# A minibinder for the COG6 C-terminal domain

Target, a seed-plant Conserved Oligomeric Golgi complex subunit 6 (COG6) C-terminal domain-containing protein: MHISTLVDREVESILERCGMLNKVSYIRNHLKKHSQSEIVLKEEFDLSKPLAEVEEMSLSSVSESLKFFFGLVAGSEGALPEFQQLQVPQLRTEVCSRVSRVLAESYELVYNAVLDPENGYLEPKTVLRHSPDQIRTILGI

Starting binder, 64 residues: SSDEEDERRWNRAKRRLVRLLESEDDSEDAKRLKKEILEVMREVAERNSSFKEHYEKFKKMLSQ

A model of the two together, with the target as the first chain:
């Protein structure tokens, strides 16, 4: 199994367990729609409203997902389950570092989306407890 | 090995510190414990230079 495949699977697993995988997708598609001059409607994503009015992206839904995300990041005993079986310490460290960087990027995407006043979030600071720099510090990157 | 012991000590200190940050406990006992944990992290960083940059980041985070 290639290292990049292991990293991708682990990131996807973590983001799915905390409910952030779909949220990251919504935000990315929302950003793409704003950069296009032509309206292309996809039935799967409702991009015509502010993000805060989309049920998946409501402040309460985001708040719950961020609580799960921090619980996974803070509660780890120093190793993620799948790469604990790697017997080469340098490989284990590299996989952890790459997973952490992608997790931090995903957090920052959500953080910026919630903080952006055009997305319709009222009182974003009630949900955003940590800056992206603080998350990177906690993840050791 | 000595490097493995430094890593174990660092990781335990980090877990304890992050849990305190999540608890929102502002008591004097919590403040004292945060300082004690940061001191453990400083000791590890003095022994093992690979933790020096990480220690400075945690010190900065707690000073805010």
């Amino acid at each position: 199994m290639h290292i990049s495949t292991l990293v991708d699977r682990e990131v996807e697993s973590i983001l799915e367990r905390c409910g952030m995988l779909n949220k990251v997708s919504y935000i990315r598609n929302h950003l793409k729609k704003h950069s296009q001059s032509e309206i292309v409607l996809k039935e799967e994503f409702d991009l015509s409203k502010p993000l805060a009015e989309v049920e998946e992206m409501s402040l309460s839904s985001v708040s719950e997902s961020l609580k799960f995300f921090f619980g996974l990041v803070a509660g780890s005993e120093g190793a993620l389950p799948e790469f604990q079986q790697l017997q080469v310490p340098q490989l284990r460290t590299e996989v952890c570092s790459r997973v952490s960087r992608v997790l931090a990027e995903s957090y920052e995407l959500v953080y910026n989306a919630v903080l952006d006043p055009e997305n319709g979030y009222l009182e974003p600071k009630t949900v955003l407890r940590h800056s992206p720099d603080q998350i990177r510090t906690i993840l050791g990157i | 090995s000595s490097d493995e012991e430094d890593e174990r000590r660092w990781n335990r200190a980090k877990r304890r510190l992050v849990r305190l940050l999540e608890s929102e406990d502002d008591s004097e006992d919590a403040k004292r414990l945060k300082k004690e944990i940061l001191e453990v992290m400083r000791e590890v960083a003095e022994r093992n230079s690979s933790f020096k940059e990480h220690y400075e980041k945690f010190k900065k985070m707690l000073s805010q």

The site joins two parts of the target. One holds helical Phe70 and Ala74 and the loop after them. The other runs from a loop bearing Arg129 and His130, through a helix with Gln134, Thr137 and Ile138, to Ile141 at the chain's end. The binder meets them with helix 1, the following loop and helix 3.

Every structure and outcome here is a computed prediction, with no binding experiment behind it. Each variant is made from the running best, initially the starting binder, and compared with it.

## Where helices 1 and 3 meet the target

What does E22L do? Binder Glu22, in helix 1, rests against target Phe70 and makes a backbone hydrogen bond with Arg129.

Result: The modelled interaction gets stronger, and E22L is carried forward. Leu22 lacks the hydrogen bond but contacts target Phe70, Ala74, His130 and Ile138. This largely nonpolar patch probably suits leucine better than a charged group that prefers to stay in water.

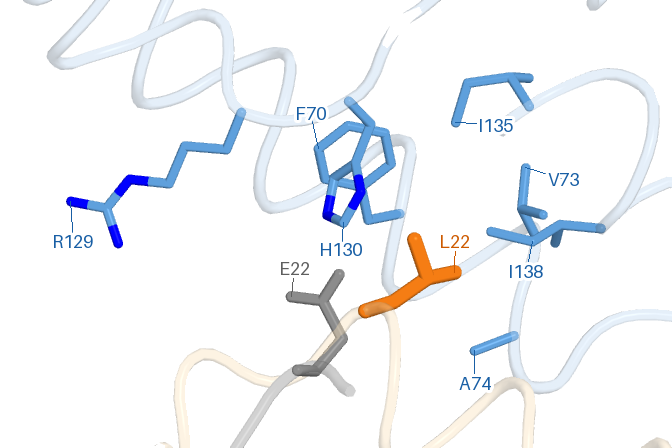
E22L near target Phe70, Ala74, His130 and Ile138, with the old side chain gray, the new one orange and target residues blue. Each close-up shows one of several predicted models, with close polar atoms joined by dashes; some don't hold up in repeat predictions, and the text doesn't count them.

What about F58Q in helix 3, where binder Phe58 lies against target Thr137?

Result: The variant comes out far behind in the prediction, and Phe58 stays. The complex cannot be placed reliably, so the new contacts are unknown. Polar, flexible glutamine may be a poor substitute for a ring that could support both the interface and the binder's fold.

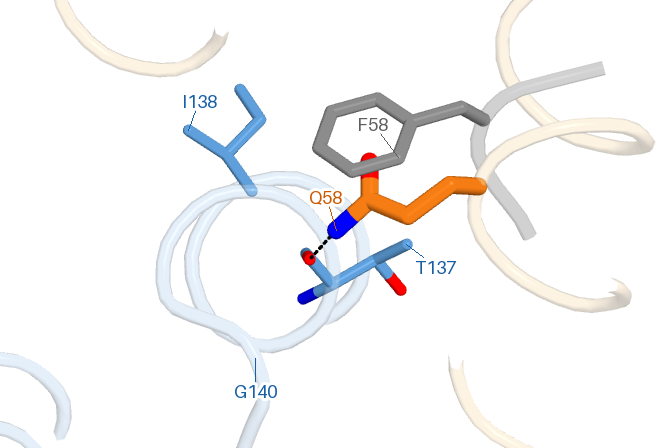
F58Q with target Thr137, Ile138 and Gly140.

How does V18I fare? In the running best, binder Val18 of helix 1 touches target Ile138.

Result: The modelled interaction gets weaker, so valine remains. Ile18 reaches target Ala74 as well as Ile138, yet the added contact brings no benefit. Space may be too tight here for a larger branched side chain.

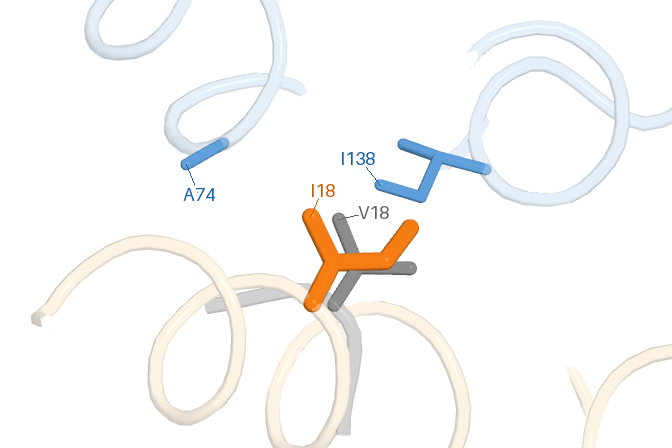
V18I with target Ala74 and Ile138.

What happens with K57R? Binder Lys57, in helix 3, now only grazes target Thr137 and Ile141.

Result: This variant comes out ahead in the prediction and becomes the running best. Arg57 lies along target Thr137 and hydrogen-bonds to the backbone of Ile141, while binder Phe58 gains contact with target Ile138. Arginine's reach and broad hydrogen-bonding tip plausibly help it hold the end of the target chain.

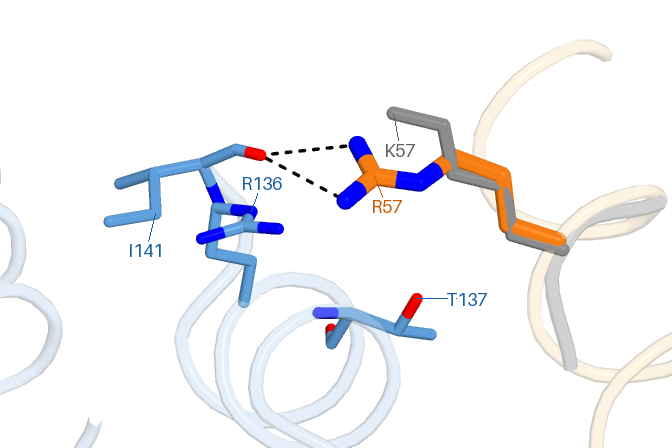
K57R with target Arg136, Thr137 and Ile141.

What does K14R/R57Y/M61F do? Binder Lys14 in helix 1 brushes target Ile138, Leu139 and Gly140. In helix 3, Arg57 holds target Thr137 and Ile141, and Met61 contacts Gln134 and Ile138.

Result: The modelled interaction gets much weaker, and none of the mutations is kept. No dependable binding arrangement emerges. Rigid rings in place of flexible side chains could crowd helix 3 against the target, but no single mutation can be blamed.

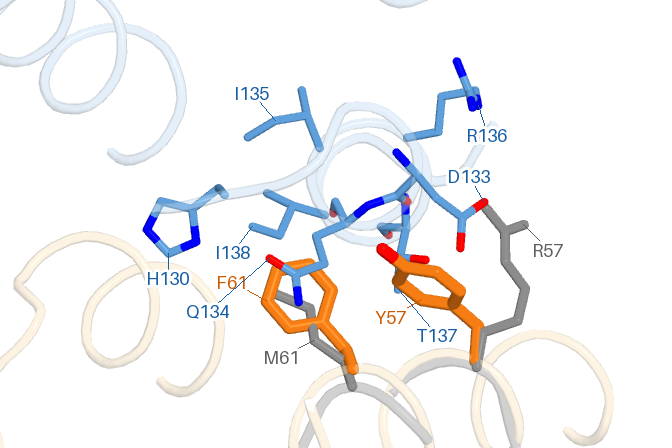
M61F and R57Y, laid onto the earlier design's pose, near target Gln134, Thr137 and Ile138.

And K14A, which trims the binder lysine that skims target Ile138, Leu139 and Gly140?

Result: The prediction is essentially unchanged, and Lys14 stays. Ala14 has no lasting target contact. Binder Leu22 gains target Val73, and binder His54 hydrogen-bonds to the backbone of target Thr137. Meanwhile binder Val18, Phe58 and Gln64 lose their links to target Ala74, Ile138 and Gln134, respectively. The lysine seems to contribute little, or these shifts offset its loss.

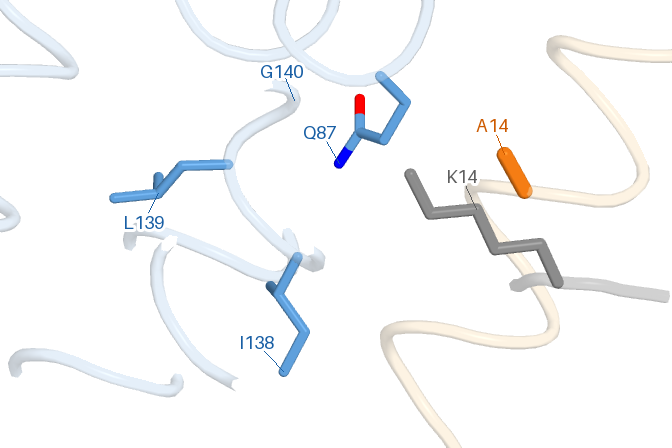
K14A with target Ile138, Leu139 and Gly140.

## Helix 1 and the loop beyond it

How does E24F compare? Binder Glu24, in the loop, sits against target Arg129 and forms a salt bridge with it.

Result: It falls behind in the prediction and is set aside. Phe24 touches target Phe70 and Arg129, without the salt bridge. A bulky ring may sit awkwardly in this loop, though the contacts alone do not establish the cause.

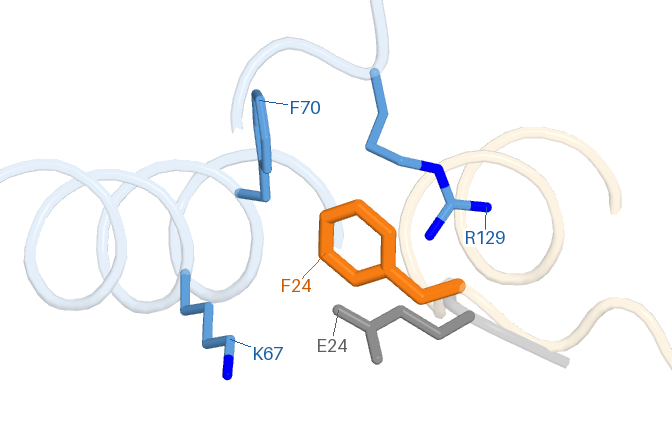
E24F with target Lys67, Phe70 and Arg129.

What comes of V18A/L21F/A30G? Binder Val18 contacts target Ala74 and Ile138, binder Leu21 makes a backbone hydrogen bond with target His130, and Ala30 in binder helix 2 has no persistent target contact.

Result: The modelled interaction strengthens, and all three mutations enter the running best. Ala18 keeps valine's partners, Phe21 lies against target His130 and Gln134, and Gly30 stays out of the interface. Binder Glu24 also gains contact and a hydrogen bond with His130. A smaller residue at 18 and a broader one at 21 may let helix 1 settle more closely, but the credit belongs to the set.

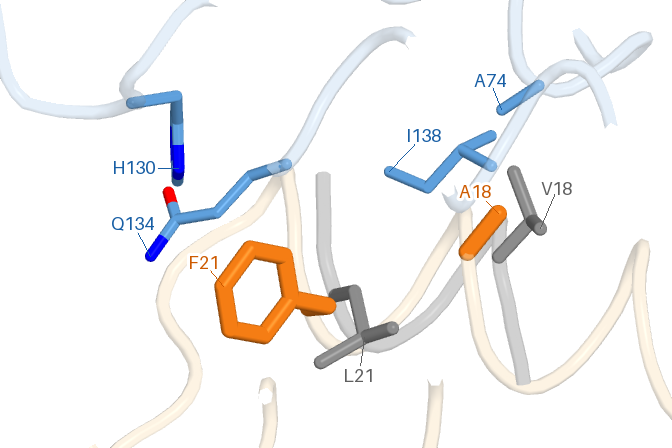
V18A and L21F with target Ala74, His130, Gln134 and Ile138.

What does the charge reversal R19E do? Binder Arg19, in helix 1, leans on target Ser76.

Result: The variant comes out level in the prediction, so Arg19 remains. Glu19 makes only glancing contact with target Ala74. This position probably lies at the rim of the site, where charge matters little.

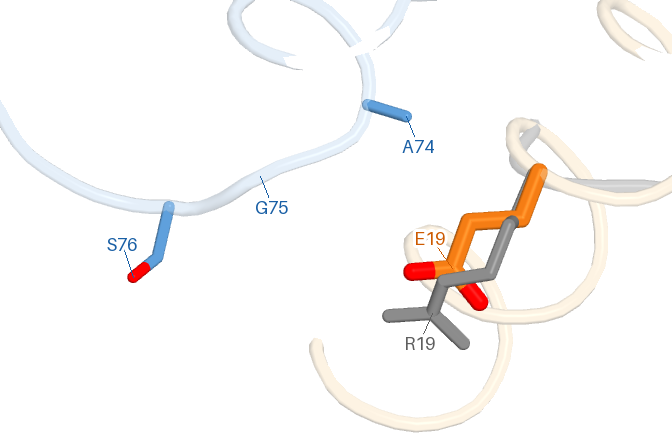
R19E with target Ala74, Gly75 and Ser76.

What about L22K, given that binder Leu22 sits among target Phe70, His130 and Ile138?

Result: Predicted binding weakens sharply, and leucine is retained. Lys22 contacts target Gly71 instead of those partners. Binder Phe21 picks up target Ile138, but binder Glu24 loses its hold on His130. Lysine, like the original glutamate, seems ill suited to the nonpolar patch.

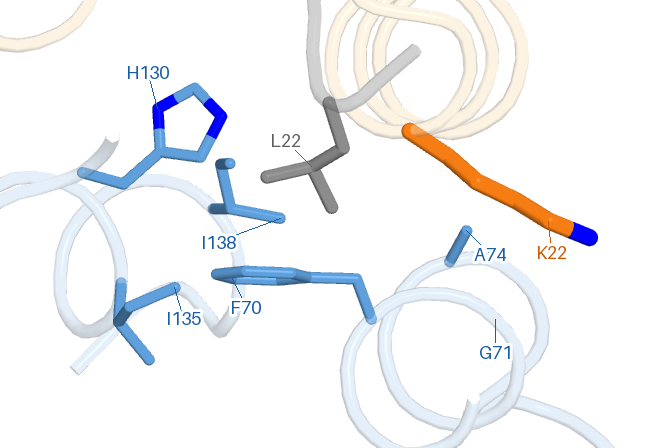
L22K with target Phe70, Gly71, His130 and Ile138.

## The loop, the rim and helix 3

How does E24V/F58Y/Q64I fare? Binder Glu24 has a salt bridge to target Arg129 and a hydrogen bond to His130. Binder Phe58 contacts target Thr137 and Ile138, and the binder's terminal Gln64 just reaches target Gln134.

Result: The variant lands far behind in the prediction and is dropped. Its position on the target is uncertain. Tyrosine's hydroxyl may be unwelcome at 58, which would agree with F58Q, but the other mutations could also be responsible.

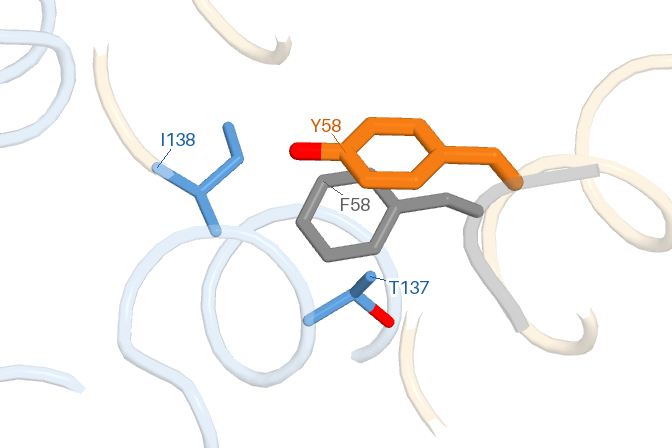
F58Y with target Thr137 and Ile138.

What happens with R19N, which puts a short, neutral side chain where binder Arg19 meets target Ser76?

Result: The modelled interaction holds steady, and the running best stands. Asn19 touches target Ala74 instead. Together with R19E, this suggests that neither arginine's charge nor its length is needed.

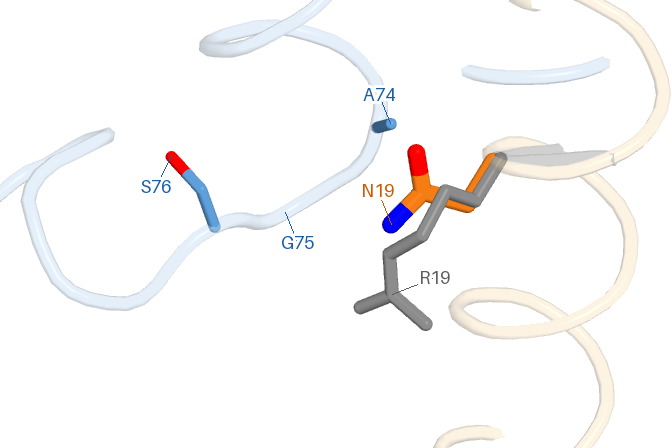
R19N with target Ala74, Gly75 and Ser76.

What does A18G/R19Q/R57K do? Binder Ala18 contacts target Ala74 and Ile138, Arg19 meets target Ser76, and Arg57 touches target Thr137 while hydrogen-bonding to Ile141.

Result: The prediction shows no clear change, and the mutations are not adopted. Gly18 and Lys57 keep only faint contact with the same partners, and Gln19 shifts to target Ala74. The contacts do not explain the tie. Arginine's earlier advantage may depend on its surroundings, or the other mutations may compensate.

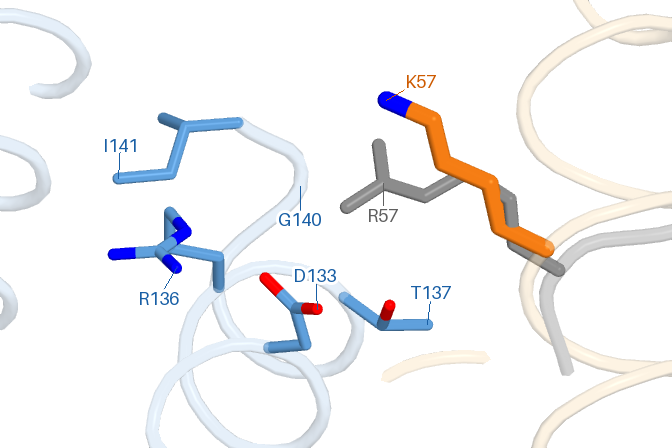
R57K with target Arg136, Thr137 and Ile141.

And E24G/D26N/R57K? In the binder's loop, Glu24 engages target Arg129 and His130, while Asp26 has no regular partner on the target. Binder Arg57 holds target Thr137 and Ile141.

Result: The variant runs about even in the prediction, leaving the running best in place. Gly24 only brushes target Arg129, Asn26 remains out of contact, and Lys57 skims Thr137 and Ile141. The lost polar bonds may be worth little once the rest of the interface is in place.

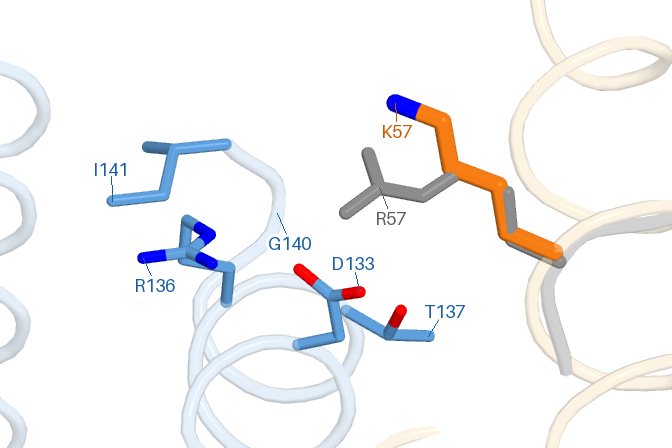
R57K beside target Asp133, Thr137 and Ile141.

What does E24G do alone, removing the binder side chain that bonds to target Arg129 and His130?

Result: The modelled interaction is about as strong as before, and Glu24 stays. Gly24 retains just a light touch on Arg129. The salt bridge thus appears dispensable, perhaps because water competes for both charges. That points to phenylalanine's bulk, more than the missing charge, as the likely trouble with E24F.

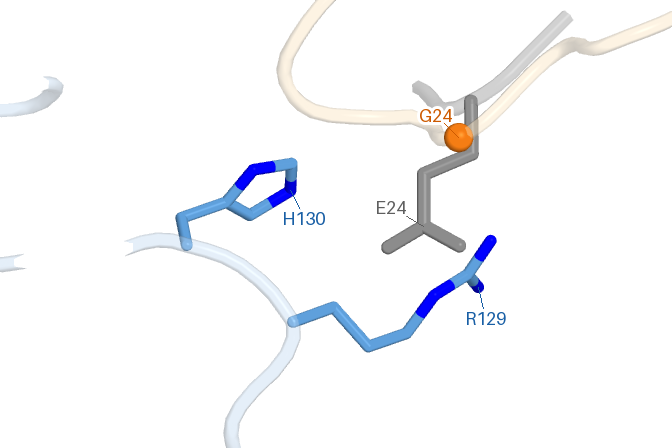
E24G with target Arg129 and His130.

How does R57F compare? Binder Arg57 rests on target Thr137 and hydrogen-bonds to the backbone of Ile141.

Result: It comes out behind in the prediction, so arginine is kept. Phe57 still contacts Thr137, but its ring cannot supply the hydrogen bond. Since lysine also lacks that bond in variants that come out level, a rigid, nonpolar group may itself be a poor fit here.

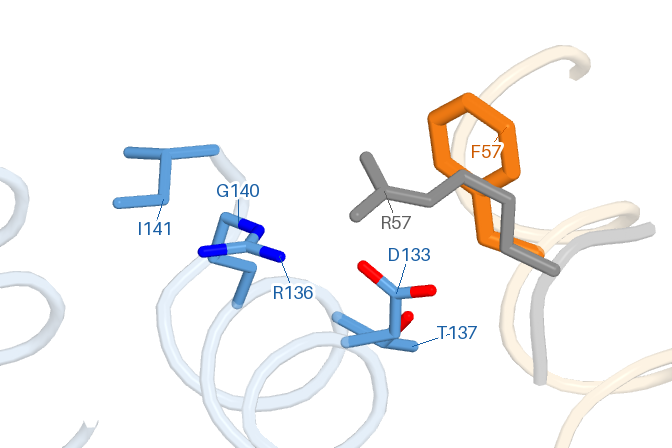
R57F with target Arg136, Thr137 and Ile141.

## The whole interface

The best design overall carries V18A/L21F/L22's introduction by E22L, along with A30G/K57R. It comes out far ahead of the starting binder in the prediction, with a confidently modelled interface.

Its sequence: SSDEEDERRWNRAKRRLARLFLSEDDSEDGKRLKKEILEVMREVAERNSSFKEHYERFKKMLSQ

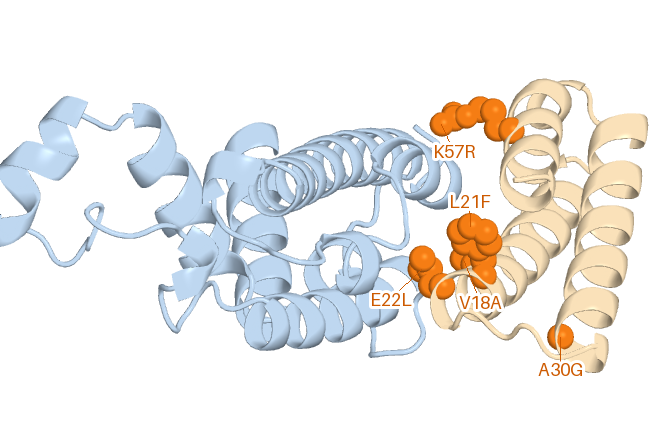
The final complex, with the target pale blue, the binder pale orange and side chains that differ from the start as orange spheres.

What does this target want from a binder? On helix 1, the predictions favor nonpolar leucine at 22, facing target Phe70, His130 and Ile138. They also favor small Ala18 against target Ala74 and Ile138, and aromatic Phe21 against His130 and Gln134, although these were introduced as a set with Gly30.

On helix 3, the predictions favor phenylalanine at 58 against target Thr137 and Ile138, and a long, basic residue at 57 near Ile141, with arginine's edge over lysine uncertain in the final setting. Binder His54 meets target Gly140, and Met61 covers Gln134, Thr137 and Ile138, but neither is tested alone.

Binder position 14 tolerates alanine, 19 accepts varied polar side chains, and 24 can do without its salt bridge. The predictions argue against a charge at 22, a larger branched residue at 18, phenylalanine at 24 or 57, and glutamine or possibly other polar groups at 58.